Designing a minibinder against a Vibrio adenosylhomocysteine nucleosidase

The target is an adenosylhomocysteine nucleosidase from an unclassified Vibrio, and the sequence used may cover only part of the enzyme.

Target sequence: MTKSGVGKVNAAMTTTLLIESFGVDQLIFTGIAGASDPKLDPLDVVVSTRLVQHDVDLTAFNMPKGLLPDYEEHYFYADKTLQKYAFDAAVDTLGKESVYRGIIASGDQFIASKVKVTGIYQEYNAMAVEMEGAALGQVADAFNVPYVVIRTISDKADGSADVVYADLKKATADNSANITLNMLKRM

The site is a β-strand flanked by two largely hydrophobic helical faces. An 89-residue minibinder lies against it.

Starting design: MRYALWLVYGGYPKSVGVDEEARENARRIAAIVDSKEAFIELVRKLLEEMKENGGQDVVVEINYGDPEDEEENEEVAREVEELIREFLQ

The predicted pose of the binder on its target:
Amino acid sequence: MTKSGVGKVNAAMTTTLLIESFGVDQLIFTGIAGASDPKLDPLDVVVSTRLVQHDVDLTAFNMPKGLLPDYEEHYFYADKTLQKYAFDAAVDTLGKESVYRGIIASGDQFIASKVKVTGIYQEYNAMAVEMEGAALGQVADAFNVPYVVIRTISDKADGSADVVYADLKKATADNSANITLNMLKRM
Amino acid sequence: MRYALWLVYGGYPKSVGVDEEARENARRIAAIVDSKEAFIELVRKLLEEMKENGGQDVVVEINYGDPEDEEENEEVAREVEELIREFLQ
């Protein structure tokens, strides 16, 4: 078994085990992401409304980008009730000006290119890019299990200048923990 | 209201439920985080909340680690055990 946690396959395996082996009936995922919408800054939070896989491309078969066979659309939808709990918890933690609701794009690439992130934004209107959320969403959707993905912005996904990783690492971890706890308390 | 919580970091959850009857009557929620730091902080805050407000209606299973990274799993386990010990004092 390779290192876990990163990428679509790892996210899908963990999600499947939680649902099938442990009988989980609701999923909350929190973590970091790059901003694809230029209005977002580090430490802003995106609560998923929908998720899409930006690295799915069957256009050679005249299919829209992001769309897999056997699906009617390329989005996987976060549960509306969990979205509300997550949004309220995030606002309580960070203030309304730092919290957004929107599309999260996932793929098995760490996006560190302004050209690439701009393309993802233009194609999918995504606020955040990361490597796990849509895979979790695809599995949860297949099992009819409600979920929400919450992402703290850690970078601009454009290969730009360093931030102090120690400080940012703690702040993003605090966001994840505080939002999750506040969410659980509201539920 | 009763909760069975799976607080998850790493790859494959490896846990046996605390009480099968409690789990049958509880909402079964997984909270997945993507870093060791987020996981430890979540555990700390949850324990503090339970201590301050009572945790009698909450069953918590703490799941961490990837079987392939036993050293990290043991380190996280030691930190979690220390947190639990501190709150039991």

The binder's second strand pairs with target Q26, I28 and T30 through backbone hydrogen bonds. Its first strand and the following loop cover target L18 and F22, while its second helix runs along the target helix bearing A177, T180 and L181. All structures and binding outcomes here are computed predictions, not measurements. Every mutation is in the binder, and each variant is made from, and compared with, the best design so far, called the incumbent.

After I32V, L42D, L46F and E68R, predicted binding is greatly reduced. Shortening binder I32 keeps the strand pairing but loses contact with target L18. In the helix, D42 gives up target T180 and brings charge to a mostly nonpolar surface. Loop residue R68 loses target M1, while F46 gains target T180, L181 and L184. The losses of hydrophobic packing are plausible causes.

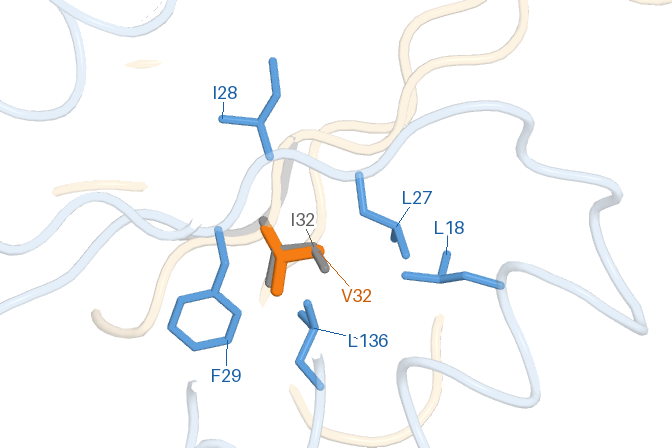
I32V beside target L18 and F29, with the old side chain gray, the new one orange and target residues blue. The close-ups each come from a single predicted structure, whose polar contacts are dashed; only those that persist from model to model count as bonds in the text.

The L46F, D66E variant is predicted to bind about as well as the incumbent. F46 rests on target L181, which leucine only grazed, and position 66 loses its faint contact with the target's N-terminus. Phenylalanine therefore seems tolerable at 46 and an unlikely cause of the previous drop.

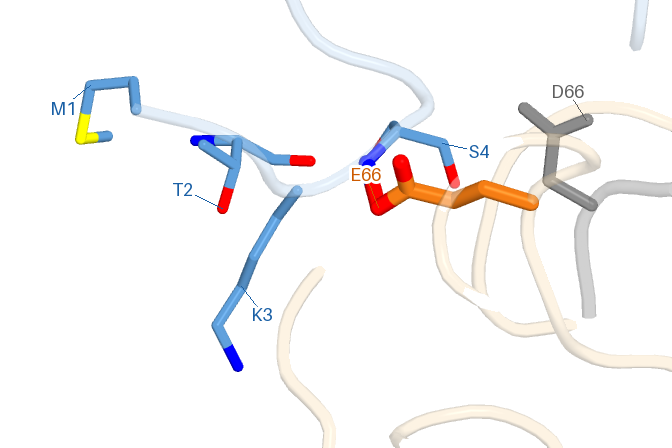
D66E near target M1, T2, K3 and S4.

Given W6R, I29E, A30V and E41A, modelled binding drops sharply. No reliable placement emerges, so only the old contacts offer clues. Binder W6 covered target F22 and V24, I29 lay against I28, L184 and M187, A30 faced L18, and E41 met A177. Introducing charges on both hydrophobic flanks may be the difficulty.

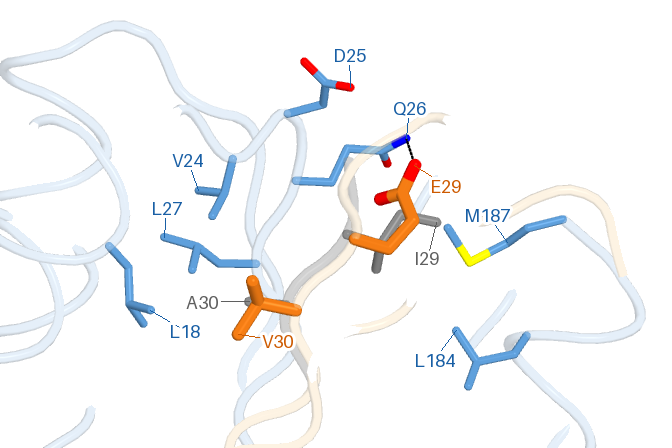
A30V and I29E near target L18, V24, L184 and M187.

S15E with E68K is classed as neutral for predicted affinity. Binder S15 only brushed target F22, and E68 hydrogen-bonded to the backbone of target M1. Neither replacement holds a contact, suggesting that these loop positions contribute little.

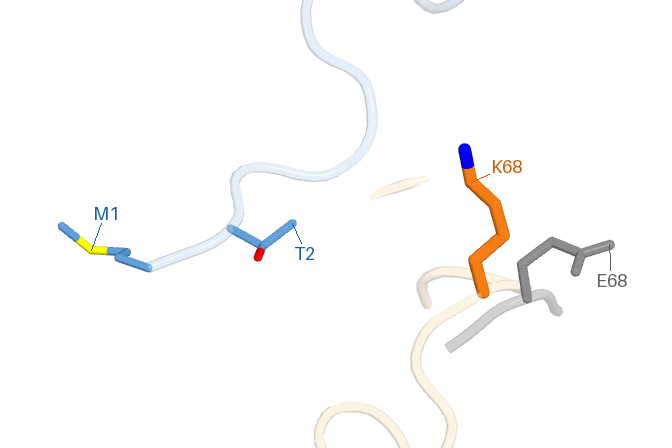
E68K near target M1 and T2.

Y3D, W6D, A30G and A38D send predicted binding far down, leaving the binding geometry uncertain. Binder Y3, W6 and A38 had touched target M187, F22 and A173 respectively, all nonpolar partners ill suited to aspartate. Glycine at 30 also removes the methyl facing target L18 and may loosen the paired strand.

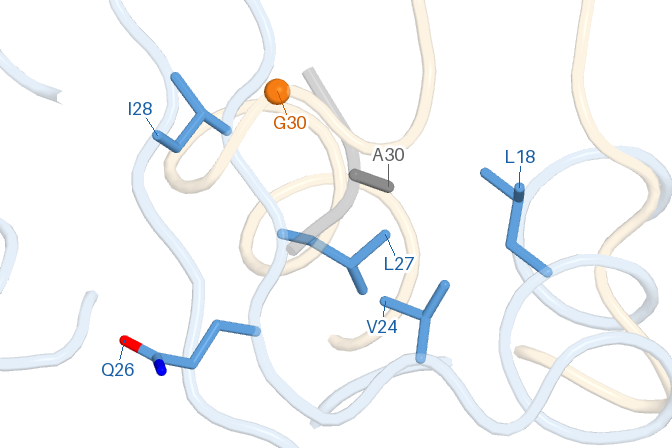
A30G near target L18, V24 and I28, with the variant laid onto the earlier design's pose.

Computed binding after L5A, K14T, R28Q and L42Y is much weaker, again without a dependable pose. Binder L5 had met target L184, K14 had skimmed F22, and R28 had paired with D25 and Q26. Tyrosine may be too bulky where L42 fitted against target A177 and T180, but the four effects cannot be separated.

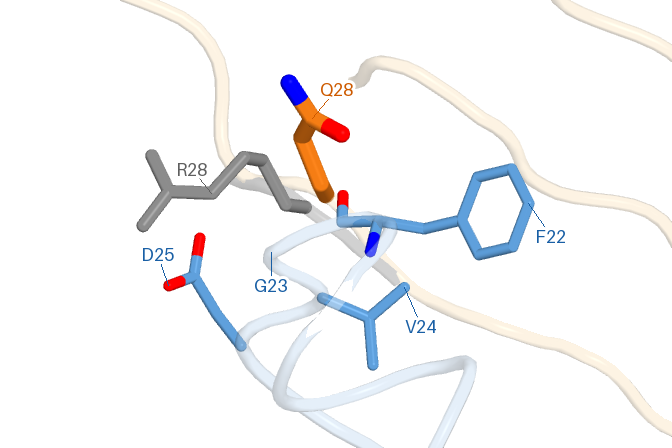
R28Q beside target F22, G23, V24 and D25.

The W6D, G11N, A31V, K45L variant is expected to be roughly as good a binder as the incumbent. D6 largely lets go of target F22 and V24, and N11 trades a hydrogen bond to T14 for contact with N10. V31 reaches target I28, T180 and L184, while L45 keeps contact with N178 without the hydrogen bond. Gains may offset losses, and W6D alone probably does not explain the earlier collapse.

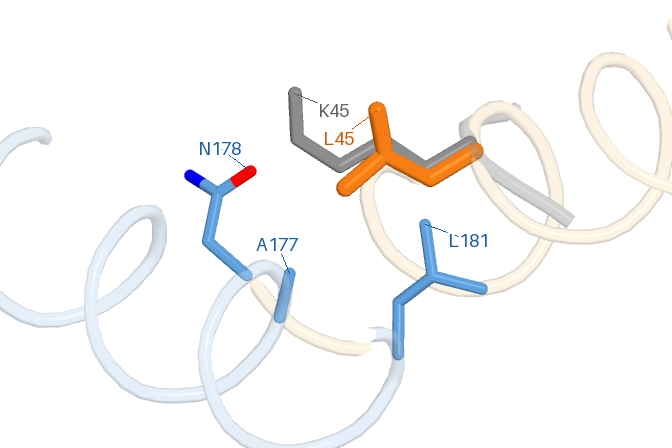
K45L beside target A177, N178 and L181.

With D34N and E49L, predicted binding falls steeply. Binder D34, just past the paired strand, formed a salt bridge with target R151 and hydrogen bonds to the backbone of T30 and I32. Asparagine retains only contact with target G31. L49 likewise loses the salt bridge to target K185, so the removal of complementary charges is a reasonable explanation.

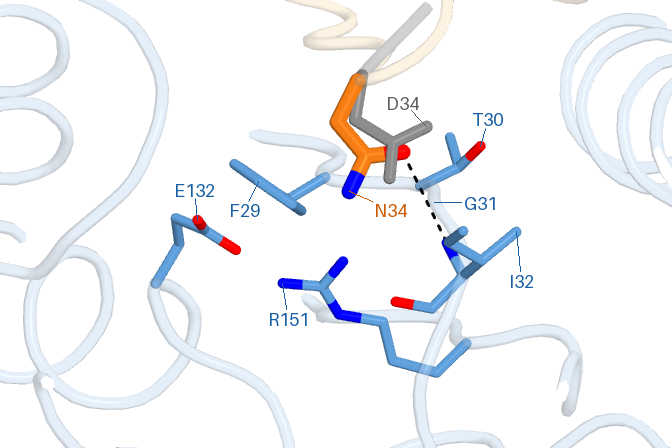
D34N near target T30, G31, I32 and R151.

L5F with A30F is classed as reducing predicted affinity. F5 meets target L184 as leucine did. F30 keeps the strand pairing and extends to target F22 and L27, but binder W6 loses F22 and V24. The new ring appears to displace a neighbor, so a larger side chain need not improve the interface.

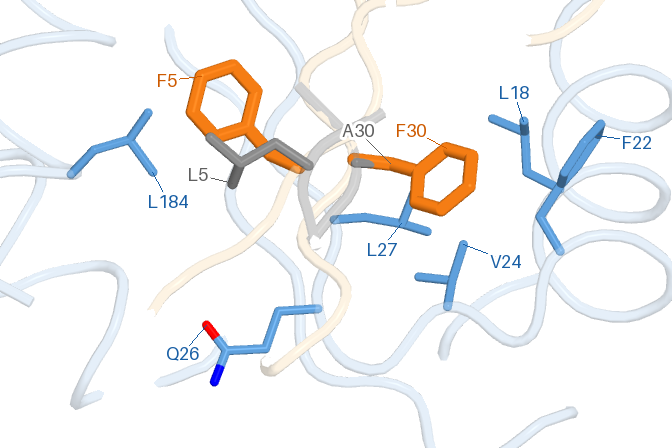
A30F and L5F near target L18, F22, V24 and L184.

Y3L, I29N, E37W and K45P take modelled binding far below the incumbent's, and no trustworthy complex results. The original residues hydrogen-bonded to target M187, packed against I28, paired with the charge of K169 and hydrogen-bonded to N178, respectively. Proline within the helix and a polar residue at 29 are both likely liabilities.

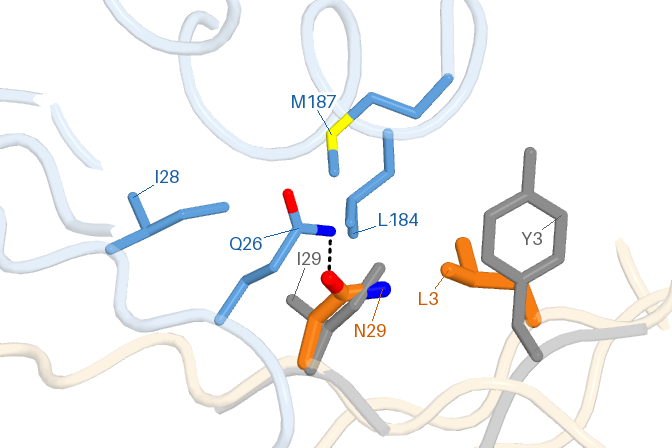
I29N and Y3L near target Q26, I28, L184 and M187.

After A31V and I62L, predicted binding improves, and both mutations are carried forward. Binder A31 scarcely reached target I28 and T180, whereas valine, a good strand former, sits against both. Binder V33 also gains target T30. Position 62 makes no lasting target contact, so V31 is the likelier contributor, although it is not tested alone and brought no net gain in its earlier combination.

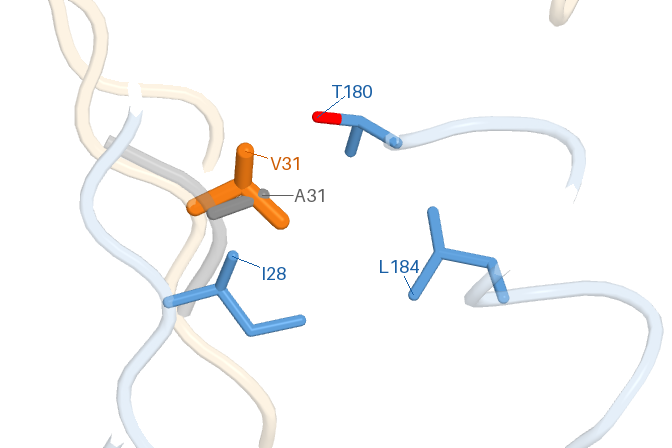
A31V beside target I28, T180 and L184.

The A38L, K45L, E49Y, D66P variant is predicted to roughly match the new incumbent. L38 spreads from target A173 onto T30, S176 and A177, and P66 meets S4. However, L45 loses the hydrogen bond to target N178, Y49 loses the salt bridge to K185, and binder D34 no longer pairs with T30. Added packing seems to balance lost polar bonds.

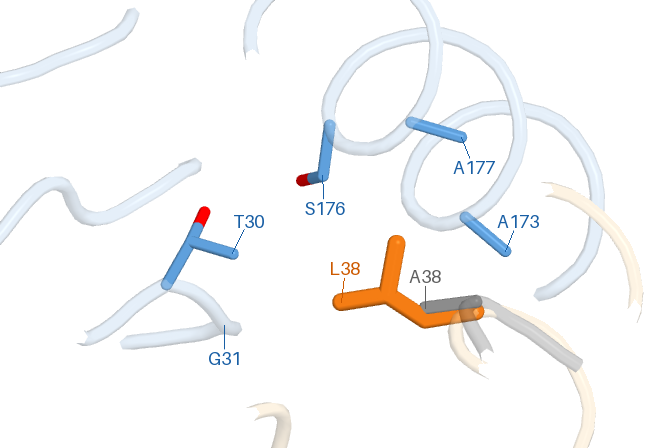
A38L near target T30, A173, S176 and A177.

Given W6Y, F39V, Q56K and N63V, computed binding rises, and this variant becomes the incumbent. Y6 still covers target F22 and V24, giving up L18 but adding a hydrogen bond to the F22 backbone. V63, on the third strand, gives F22 a new nonpolar partner. Positions 39 and 56 stay off the target. The pose also shifts, bringing binder M1 against target A11, F29 and E132 as binder L5 and V8 lose their contacts, so the gain belongs to the set.

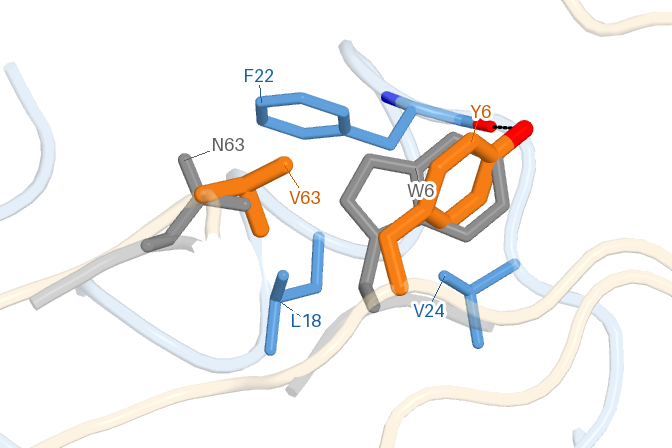
W6Y and N63V beside target L18, F22 and V24.

R28S, V31H, D34I and E49Y are classed as strongly reducing predicted affinity. S28 preserves the strand pairing, and H31 adds a hydrogen bond to target T30, though it places a larger, polar ring against I28. I34 loses the hydrogen bond to target I32, and Y49 the salt bridge to K185. The pose moves again and binder M1 loses its new contacts, which may account for part of the decline.

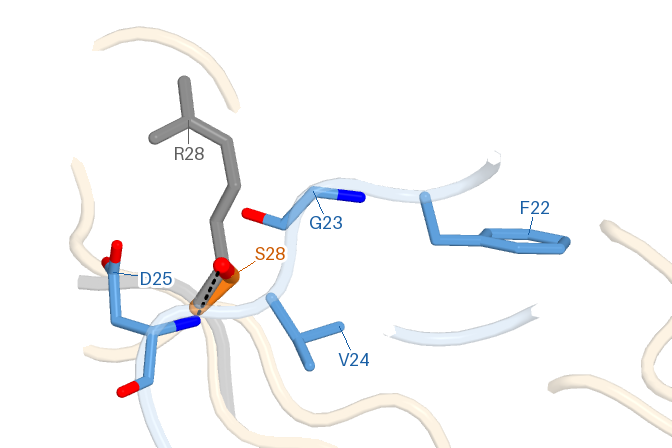
R28S beside target F22, G23, V24 and D25.

E52R and G65A leave predicted binding essentially flat. Helix position 52 has no persistent target contact with either side chain, and position 65, on the third strand, loses only a glancing approach to target T2.

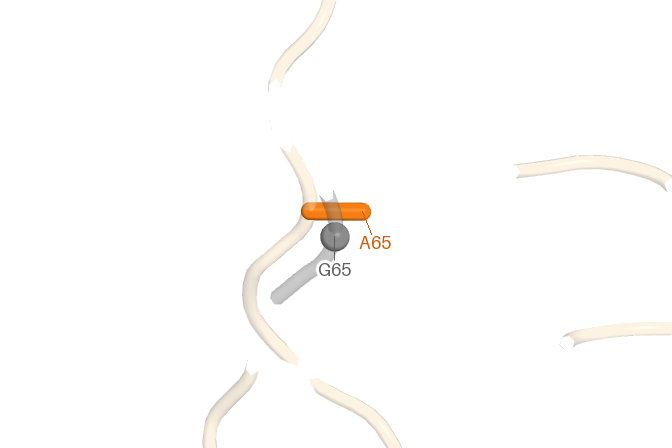
G65A, with no target residue close enough to be drawn.

After G65A and L88R, modelled binding improves, and both are kept. Neither new residue touches the target, so local contacts do not explain the result. Elsewhere, binder Y9 gains a hydrogen bond to the target L184 backbone, Y12 meets K185 and L46 meets L184, while I29 releases L184 and M187. Since G65A gave no gain alongside E52R, L88R may matter, perhaps indirectly.

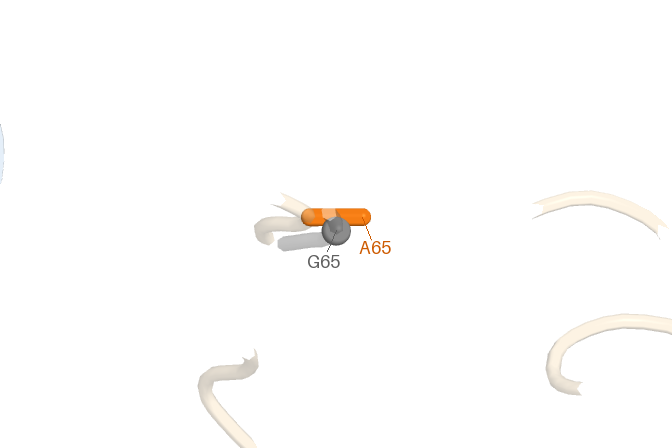
G65A in this variant, with no target residue near enough to show.

The A26Q, I32V variant is predicted to be a worse binder than the incumbent. Loop position 26 only grazes target D25 either way. V32 once more loses target L18, and binder Y9 loses its hydrogen bond to L184, although D34 regains the salt bridge to R151. Both variants containing I32V decline, suggesting that isoleucine's extra reach matters.

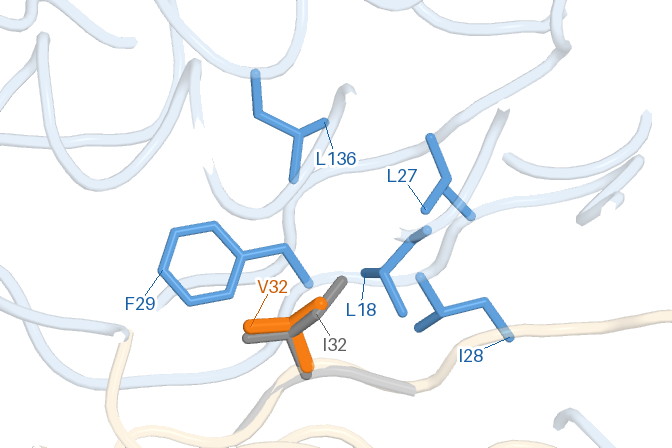
I32V beside target L18, I28 and F29.

With L7I and D34N, expected binding drops. On the first strand, I7 withdraws from target L184, and N34 again loses the hydrogen bond to the backbone of target I32. Here the incumbent has no salt bridge to R151 to lose, so that hydrogen bond may be aspartate's more important role.

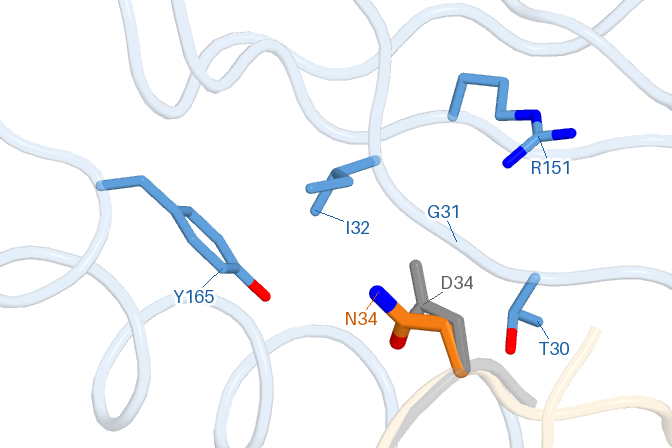
D34N near target T30, G31, I32 and R151.

The best design overall carries W6Y, A31V, F39V, Q56K, I62L, N63V, G65A and L88R. It is predicted to bind far better than the starting design, with a confidently modelled interface.

Best design: MRYALYLVYGGYPKSVGVDEEARENARRIAVIVDSKEAVIELVRKLLEEMKENGGKDVVVELVYADPEDEEENEEVAREVEELIREFRQ

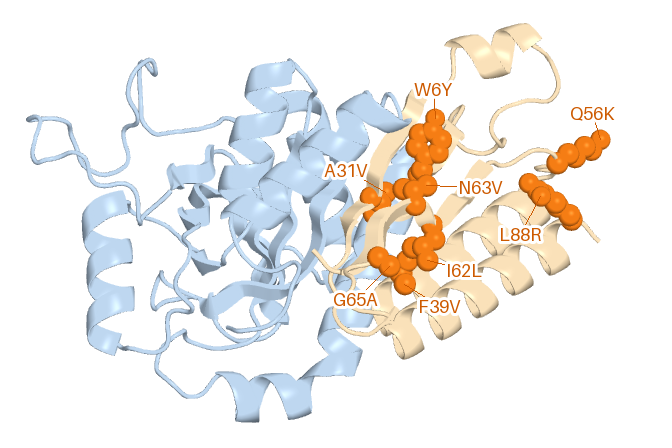
The final complex, with the target pale blue, the binder pale orange and side chains that differ from the start as orange spheres.

For this target, the predictions favor a binder strand paired with target D25 through T30 and lined with closely fitting nonpolar side chains. These are isoleucine at 29 and valine at 31 against target I28, and a small alanine at 30 and isoleucine at 32 against L18. The best design covers target F22 with Y6 and V63, and the opposite helix with L7, Y9, L42 and L46. Aspartate is favored at 34, where it bonds to the target backbone. Glutamate at 49 complements target K185, though its loss can be offset.

The predictions disfavor charge at binder positions 29 and 42, bulk at 30 or 31, shortening at 32, replacing D34 and proline in the contacting helix. Peripheral positions such as 15, 52, 66 and 68 appear permissive. Because the mutations come in groups, the preferences that recur, at 32 and 34, are the best supported.